# Substitutions in a minibinder against a Bacteroides DUF3127 protein

The target was a DUF3127 domain-containing protein from Bacteroides.

Target sequence: MIYWIFHILIRQPHPKKNLFKYITMKCETEGKILVELPATSGISKNGKEWEKREFVIETNERYHSKMRFAMYSFDGPIENPPRIGDTVKVAFTVEAREYKNNWYNEVKAHRIELVTSK

Starting binder sequence: MSDKDFEKVRNYFMEFLLSVEKAKSDTEVRTAKVDLMEDVKENVPGASNEEKADAILYLFDVVKNAGANELVDKIGEHEFRSMIRAFFQ

Modelled complex:
């Protein structure tokens, strides 16, 4: 049932530059890595390894809240992944998704930095 | 981005939709997303990373606005947008 979409896509003119601002929730936190969850990976058709890793961070905020987040690499495994016990600063986005009548938050990191105590 | 370059992105995007339709697991869908991004990066060298990402996301918005809800759900809109942004940053 995909051909009706192709008819729509084929008729799309090249959009002139305008207005495609992707505004997402931009968030940042700092904390200690408590858990590394199982990684997933695959090989693209061009032979490049992609990798997804997930971690749980305990924030250094008043209540020591925990946050599960994901990160990606698209050309080989993630370079310099954080290790359990590392203190890191994480830049991430949050969006909820519905699945089987339940709502789940998805947290995706796009930058992670080891915090050094120099 | 040239009109010819946009046509290339559209063709790769349509190929991606076929791959998603045939995918049997989240890993296969995720791999199809990576395949799309690699195709556009490798074969549209005259466009900036921002232009490439914008073109892909525009075409995704066309699919979403056309009401292809099952396909959009299978792709996973948030993951797709996040992966595009991470890849073309």
């Amino acid at each position: 049932m995909i051909y009706w979409i192709f008819h729509i896509l084929i008729r799309q003119p090249h959009p002139k530059k305008n207005l495609f601002k992707y505004i997402t929730m931009k968030c940042e936190t700092e904390g200690k890595i408590l858990v590394e969850l199982p990684a997933t990976s695959g090989i693209s058709k061009n032979g490049k390894e992609w990798e997804k890793r997930e971690f749980v961070i305990e924030t250094n905020e008043r209540y020591h809240s925990k946050m599960r987040f994901a990160m990606y690499s698209f050309d080989g495994p993630i370079e310099n992944p954080p290790r359990i016990g590392d203190t890191v600063k994480v830049a991430f986005t949050v969006e909820a998704r519905e699945y089987k009548n339940n709502w789940y938050n998805e947290v995706k990191a796009h930058r992670i930095e080891l915090v050094t105590s120099k | 981005m040239s009109d010819k370059d946009f046509e290339k992105v559209r063709n790769y995007f349509m190929e991606f939709l076929l791959s998603v339709e045939k995918a049997k697991s989240d890993t296969e869908v995720r791999t199809a997303k990576v395949d799309l991004m690699e195709d556009v990066k490798e074969n549209v060298p005259g466009a900036s990373n921002e232009e490439k990402a914008d073109a892909i996301l525009y075409l995704f918005d066309v699919v979403k606005n056309a009401g292809a809800n099952e396909l959009v759900d299978k792709i996973g809109e948030h993951e797709f947008r996040s992966m595009i942004r991470a890849f073309f940053q």

None of these binders was made or assayed; all structures and outcomes were computed.

## p.Leu59Phe

The p.Leu59Phe mutant was a better predicted binder and became the working design. In binder helix 3, both leucine and phenylalanine rested against target Leu9. The larger ring may have covered that nonpolar side chain more fully.

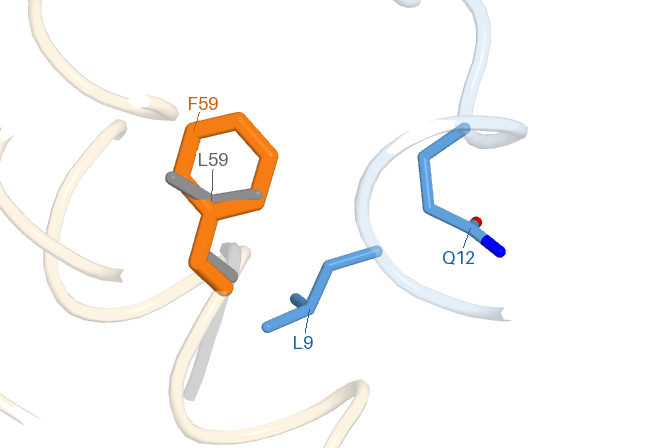
The p.Leu59Phe site, with the old side chain gray, the new one orange, and target Leu9 and Gln12 blue. These views use one predicted model apiece and draw its polar contacts as dashes; the description keeps to bonds found in a majority of the models.

## p.Val62Leu, p.Glu79Val and p.Arg85Ala

These substitutions gave a far poorer predicted binder, with no reliable model of the complex. Binder Val62 had touched target Leu9 and Gln12, and binder Arg85 target His110. In binder helix 5, Glu79 had formed a salt bridge with target Lys52 and a hydrogen bond with target Tyr72. Valine could supply neither, a plausible but unisolated cost.

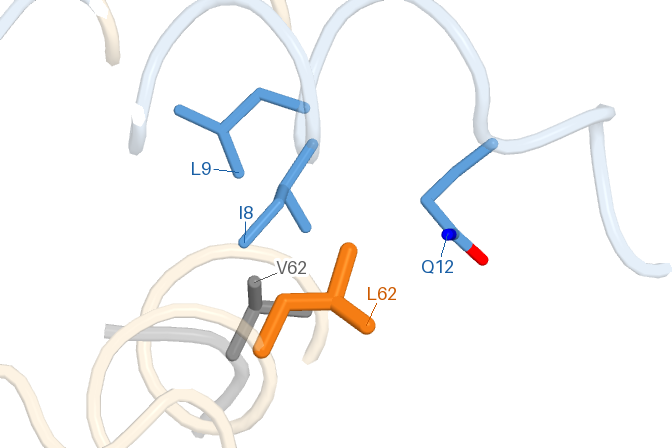
The p.Val62Leu site beside target Ile8, Leu9 and Gln12.

## p.Thr31Met, p.His78Lys and p.Ala86Phe

This mutant was a much poorer predicted binder and could not be placed with confidence. Methionine lacked the hydroxyl of binder Thr31, which had hydrogen-bonded to target Trp50. Lysine replaced a histidine bonded to target Glu106, and phenylalanine added bulk where alanine had met target Phe74. Any of these could have mattered.

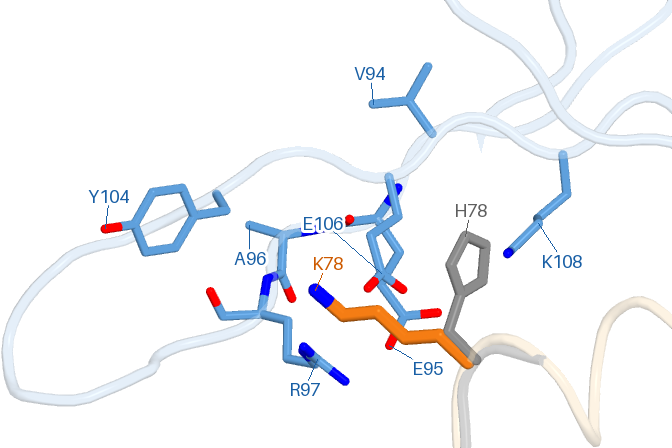
The p.His78Lys substitution overlaid on the earlier pose, near target Glu95, Glu106 and Lys108.

## p.Glu15Lys, p.Asp35Phe and p.Glu79Lys

The result was a far poorer predicted binder, its position on the target uncertain. Binder Glu15 had grazed target Lys45, whose backbone hydrogen-bonded to binder Asp35, while binder Glu79 had paired with target Lys52. Replacing acids near these lysines probably removed attraction and introduced repulsion.

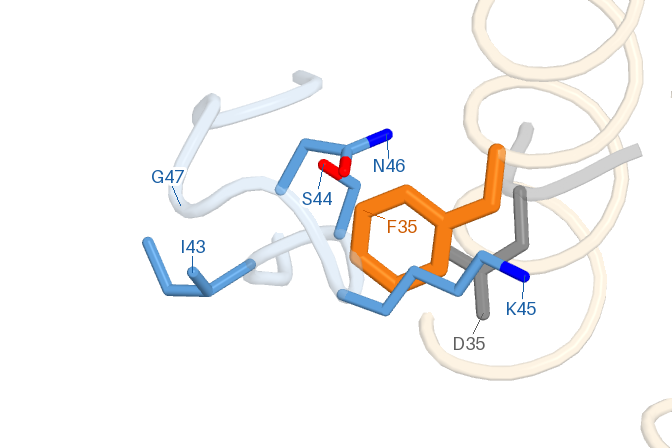
The p.Asp35Phe substitution overlaid on the earlier pose, near target Ser44, Lys45 and Asn46.

## p.Met14Ile and p.Ser82Trp

Together these made a better predicted binder, and both were carried forward. In binder helix 1, Ile14 kept contact with target Phe6 but lost target Ile10. In helix 5, Ser82 had touched only target Lys108; tryptophan spanned target Tyr72, Lys108 and His110 and hydrogen-bonded to target Thr93. The broad indole suited aromatic and long-chain neighbors, although this pairing did not separate the two effects.

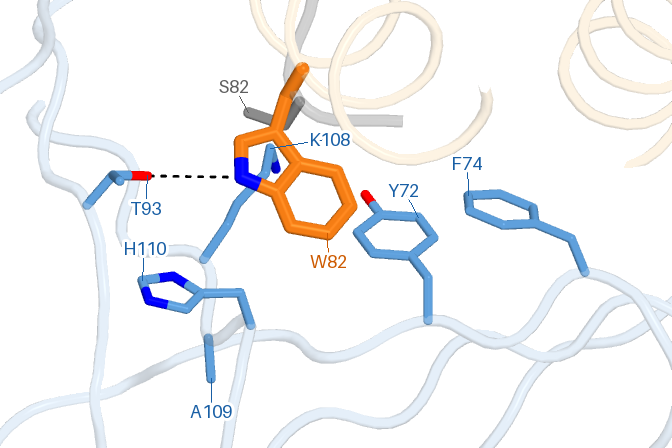
The p.Ser82Trp site among target Tyr72, Thr93, Lys108 and His110.

## p.Asp3Glu, p.Arg30Met and p.Glu38Asp

A poorer predicted binder resulted, and the working design stood. Binder Glu3 kept a hydrogen bond to target His14 but lost the salt bridge to target Lys16. Binder Met30 retained target Trp50 and added target Tyr72. In binder helix 2, Glu38 had hydrogen-bonded to target Ser44 and Asn46; aspartate, one methylene shorter, apparently fell short of both bonds.

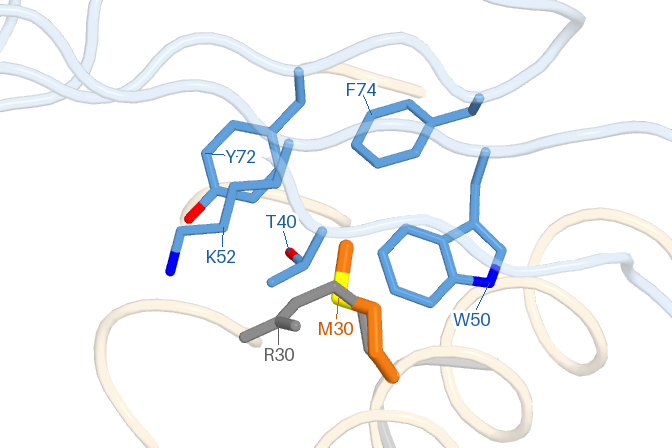
The p.Arg30Met site near target Trp50, Lys52 and Tyr72.

## p.Ile14Met, p.Thr27Val and p.Asp35Asn

This combination was a better predicted binder and became the working design. Restoring binder Met14 recovered contact with target Ile10, perhaps through its longer reach. In binder helix 2, Val27 still lay against target Trp50, and Asn35 preserved the hydrogen bond to the target Lys45 backbone, which therefore needed no negative charge. Individual contributions remained unresolved.

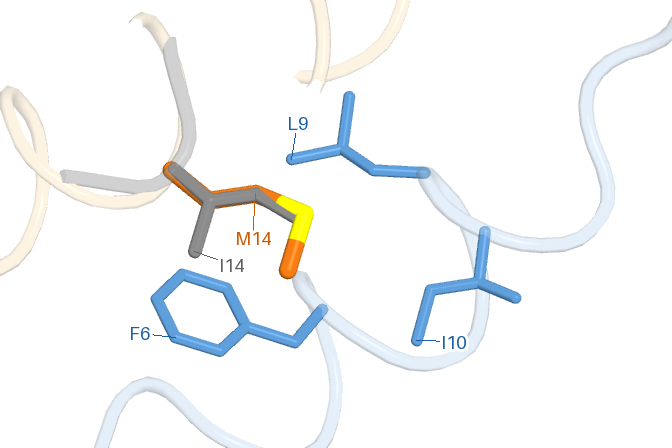
The p.Ile14Met site beside target Phe6, Leu9 and Ile10.

## p.Glu38Asn, p.Ala66Lys and p.Ala68Lys

The mutant was set aside as a poorer predicted binder. Shortening binder residue 38 again removed the hydrogen bonds to target Ser44 and Asn46. Both binder alanines had nestled against target Trp4, whereas Lys68 only brushed it and Lys66 shifted to target Ile5 and Ile8. Long, charged side chains seemed ill suited to this hydrophobic target helix.

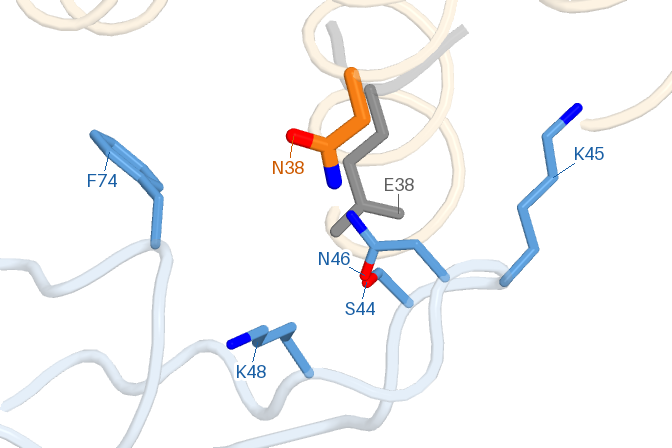
The p.Glu38Asn site near target Ser44, Asn46 and Lys48.

## p.Arg30Ala

Alone, p.Arg30Ala produced a poorer predicted binder and was not kept. Alanine still touched target Trp50 and removed a positive charge near target Lys52. That relief might have been expected to help, so the contacts did not readily explain the result.

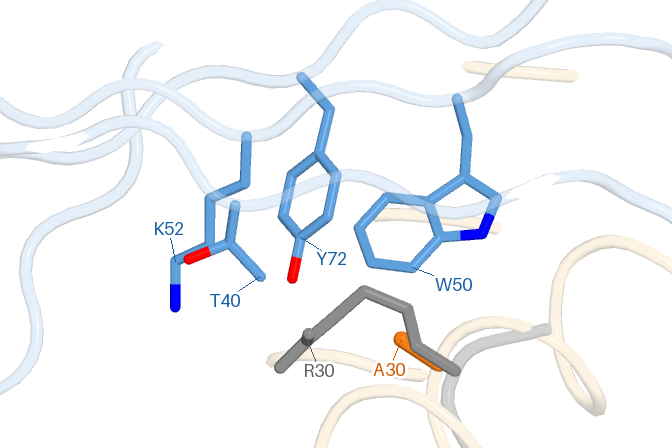
The p.Arg30Ala site beside target Trp50 and Lys52.

## p.Thr31Phe and p.Ala66Val

This pair yielded a far poorer predicted binder with no dependable pose. Phenylalanine, like methionine earlier, replaced the small binder side chain hydrogen-bonded to target Trp50. Valine added branching beside target Trp4. Lost bonding or crowding at either site may have been responsible.

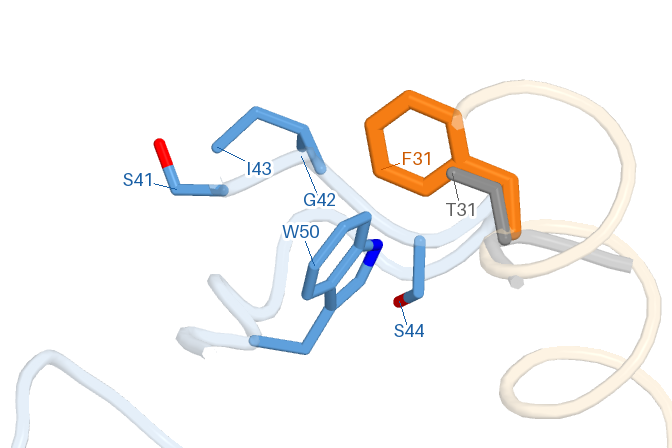
The p.Thr31Phe substitution overlaid on the earlier pose, near target Ser44 and Trp50.

## p.Glu50Gln

Neither a better nor a poorer predicted binder came of p.Glu50Gln, and the working design stayed. This position in binder helix 3 made no persistent target contact as either acid or amide.

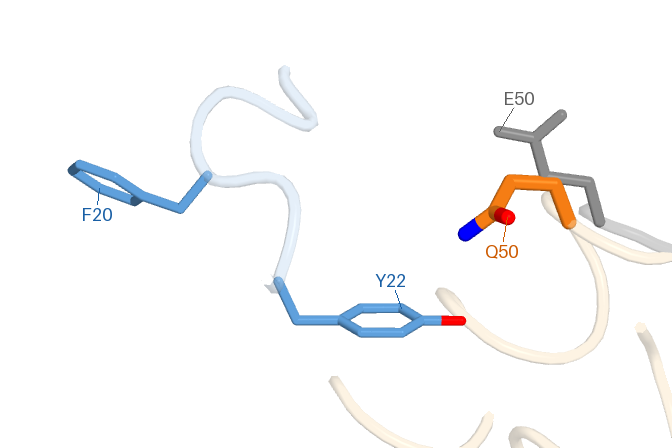
The p.Glu50Gln site with target Phe20 and Tyr22.

## p.Glu38Arg and p.Tyr58Ile

With these substitutions the design was a much poorer predicted binder. Binder Arg38 reached the target Phe74 backbone but gave up the hydrogen bonds to target Ser44 and Asn46. Binder Ile58 stayed against target Gln12 and Pro15 but lost tyrosine's hydrogen bond to the glutamine. Retained packing apparently did not make up for these polar losses.

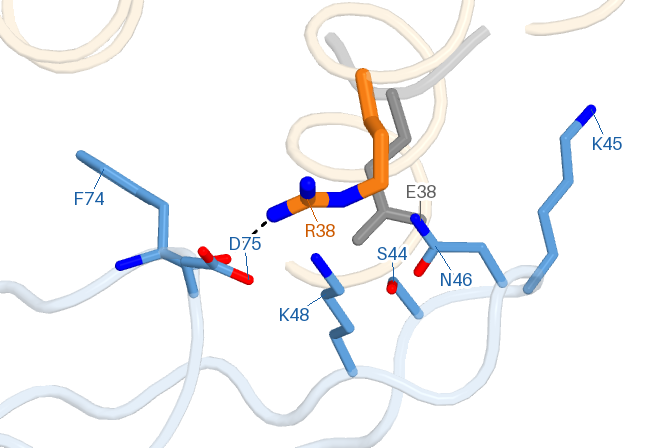
The p.Glu38Arg site among target Ser44, Asn46 and Phe74.

## p.Met1Pro, p.Ser19Asp and p.Asn65Asp

Predicted binding was essentially unchanged, and the mutant was not adopted. Binder Pro1 made a backbone hydrogen bond to target His14, which methionine had only skimmed. Binder positions 19 and 65 had no lasting target partner before or after.

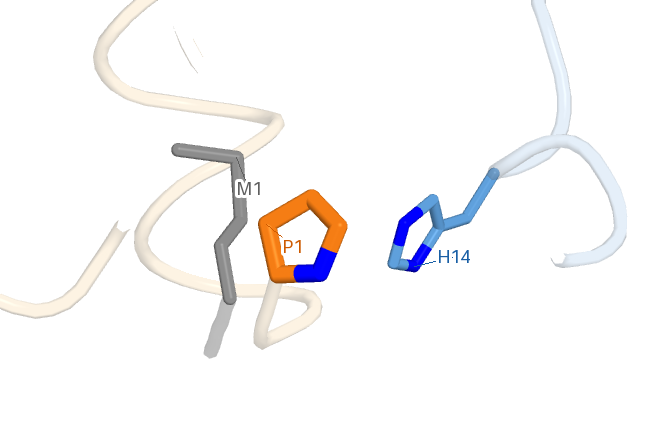
The p.Met1Pro site beside target His14.

## p.Met1Pro

By itself, p.Met1Pro gave a comparable predicted binder, leaving the working design in place. The backbone hydrogen bond to target His14 reappeared, suggesting that this bond at the chain's end was worth little alone.

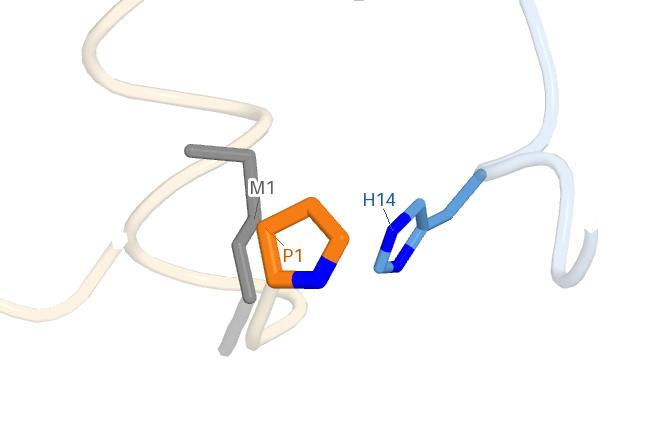
Target His14 and the p.Met1Pro substitution.

## p.Ile84Val

The p.Ile84Val mutant was about as good a predicted binder and was not retained. Neither side chain in binder helix 5 consistently met the target, which may explain why trimming it mattered little.

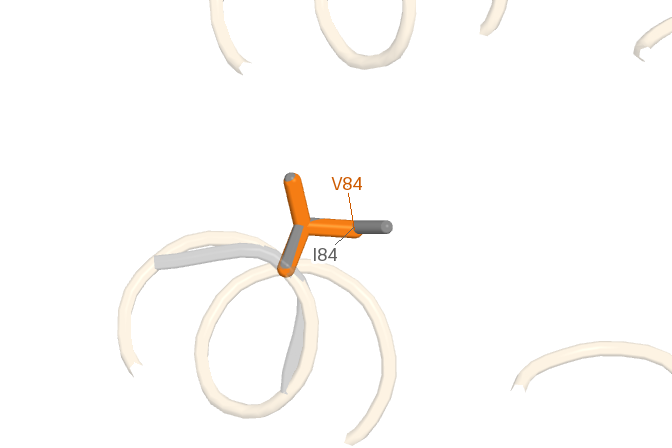
The p.Ile84Val site, with no target residue near enough to draw.

## p.Tyr58Val, p.Met83Tyr and p.Arg85Leu

A far poorer predicted binder emerged from this set. Binder Val58 gained contact with target Phe20 but lost the hydrogen bond to target Gln12. Binder Tyr83 remained against target Tyr72 and Phe74, and binder Leu85 against target Tyr22. Binder Glu79 also lost its salt bridge to target Lys52, possibly disturbed by the bulkier residue one turn away.

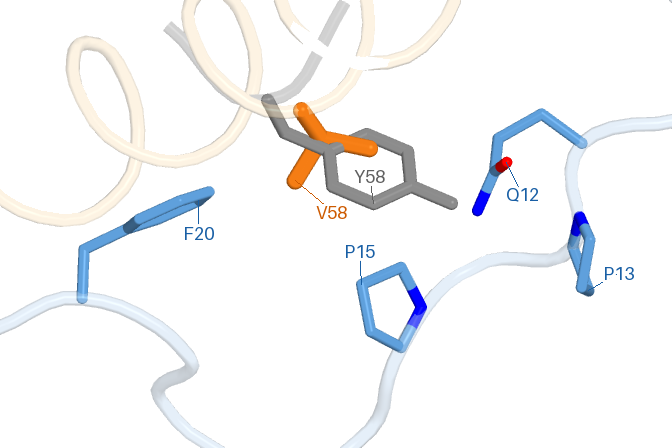
The p.Tyr58Val site near target Gln12, Pro15 and Phe20.

## p.Val27Thr, p.Arg30Ala and p.Phe59Leu

This mutant proved a much poorer predicted binder. Binder Thr27 scarcely reached target Trp50, while binder Ala30 still touched it and binder Leu59 still met target Leu9. The decline agreed with the single substitutions at positions 30 and 59, although the modest contact changes did not explain its size.

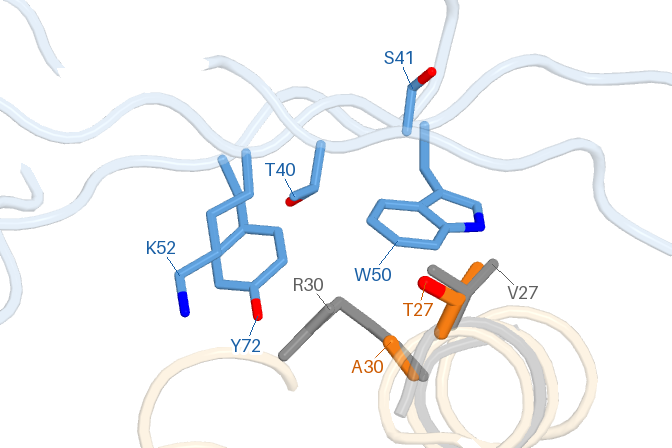
The p.Arg30Ala and p.Val27Thr sites near target Ser41, Trp50 and Lys52.

## p.Met1Pro, p.Arg30Ala and p.Arg85Glu

The combination was a better predicted binder, and all three substitutions entered the working design. Binder Pro1 bonded through its backbone to target His14, and binder Ala30 stayed against target Trp50. Binder Arg85 had leaned on target Tyr22; glutamate instead formed a salt bridge with target Lys108, despite lying near target Glu95. Since p.Met1Pro alone had been neutral and p.Arg30Ala unfavorable, the charge reversal plausibly contributed, but it was never examined separately.

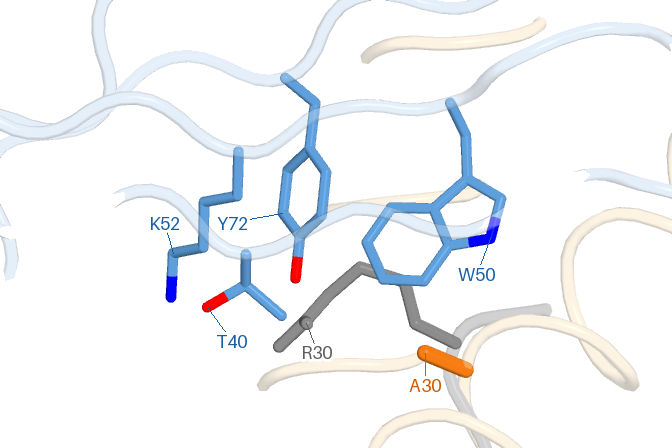
The p.Arg30Ala site with target Trp50, Lys52 and Tyr72.

## p.Trp82Ser

The reversion p.Trp82Ser made a poorer predicted binder, so tryptophan stayed. The indole had covered target Lys52, Ala70, Tyr72, Glu106 and Lys108, whereas serine offered only a hydrogen bond to target Glu106. Binder Glu79 also lost its hold on target Tyr72. This isolated comparison supported the value of broad packing across the target's strands.

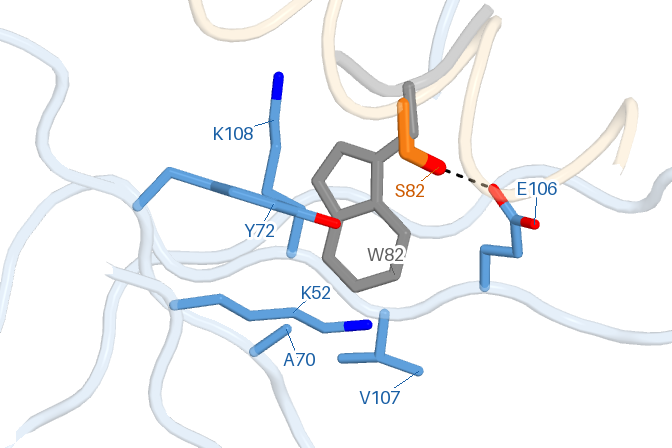
The p.Trp82Ser site among target Lys52, Tyr72, Glu106 and Lys108.

## The design with p.Met1Pro, p.Thr27Val, p.Arg30Ala, p.Asp35Asn, p.Leu59Phe, p.Ser82Trp and p.Arg85Glu

The best design overall carried these seven substitutions. It was a far better predicted binder than the starting sequence, with a confidently modelled interface.

Final binder sequence: PSDKDFEKVRNYFMEFLLSVEKAKSDVEVATAKVNLMEDVKENVPGASNEEKADAILYFFDVVKNAGANELVDKIGEHEFRWMIEAFFQ

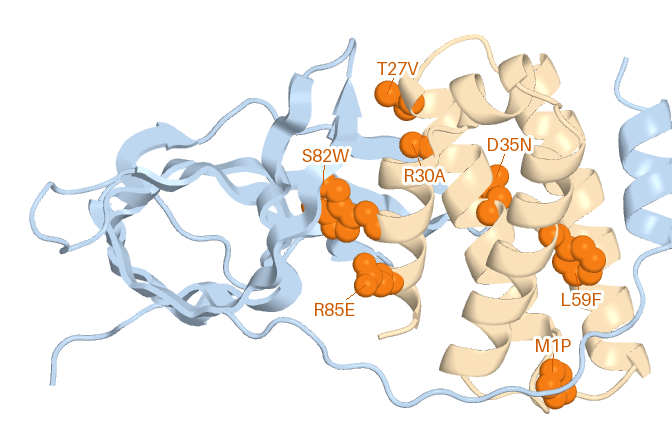
The final complex, with the target pale blue, the binder pale orange and side chains differing from the start as orange spheres.

The predictions most directly favored two aromatic binder residues: Phe59 against target Leu9, and Trp82 across the strands bearing target Tyr72 and Lys108. The preferred model also placed nonpolar binder residues Met14, Leu17, Leu18, Ala66 and Ala68 along the target's N-terminal helix, and binder Val34, Met37, Met83, Ala86 and Phe87 around target Phe74.

Polar preferences were less certain because they came from combined substitutions. The predictions favored a small hydroxyl side chain at binder position 31 for target Trp50, glutamate at 38 for target Ser44 and Asn46, tyrosine at 58 for target Gln12, and glutamates at 79 and 85 for target Lys52 and Lys108, respectively. They disfavored mutants that broke the bonds at binder positions 31, 38, 58 or 79, replaced acids with lysines near target lysines, or enlarged the binder alanines facing target Trp4 and Phe74. Binder Ala30 was acceptable only alongside Pro1 and Glu85 and was not favored on its own.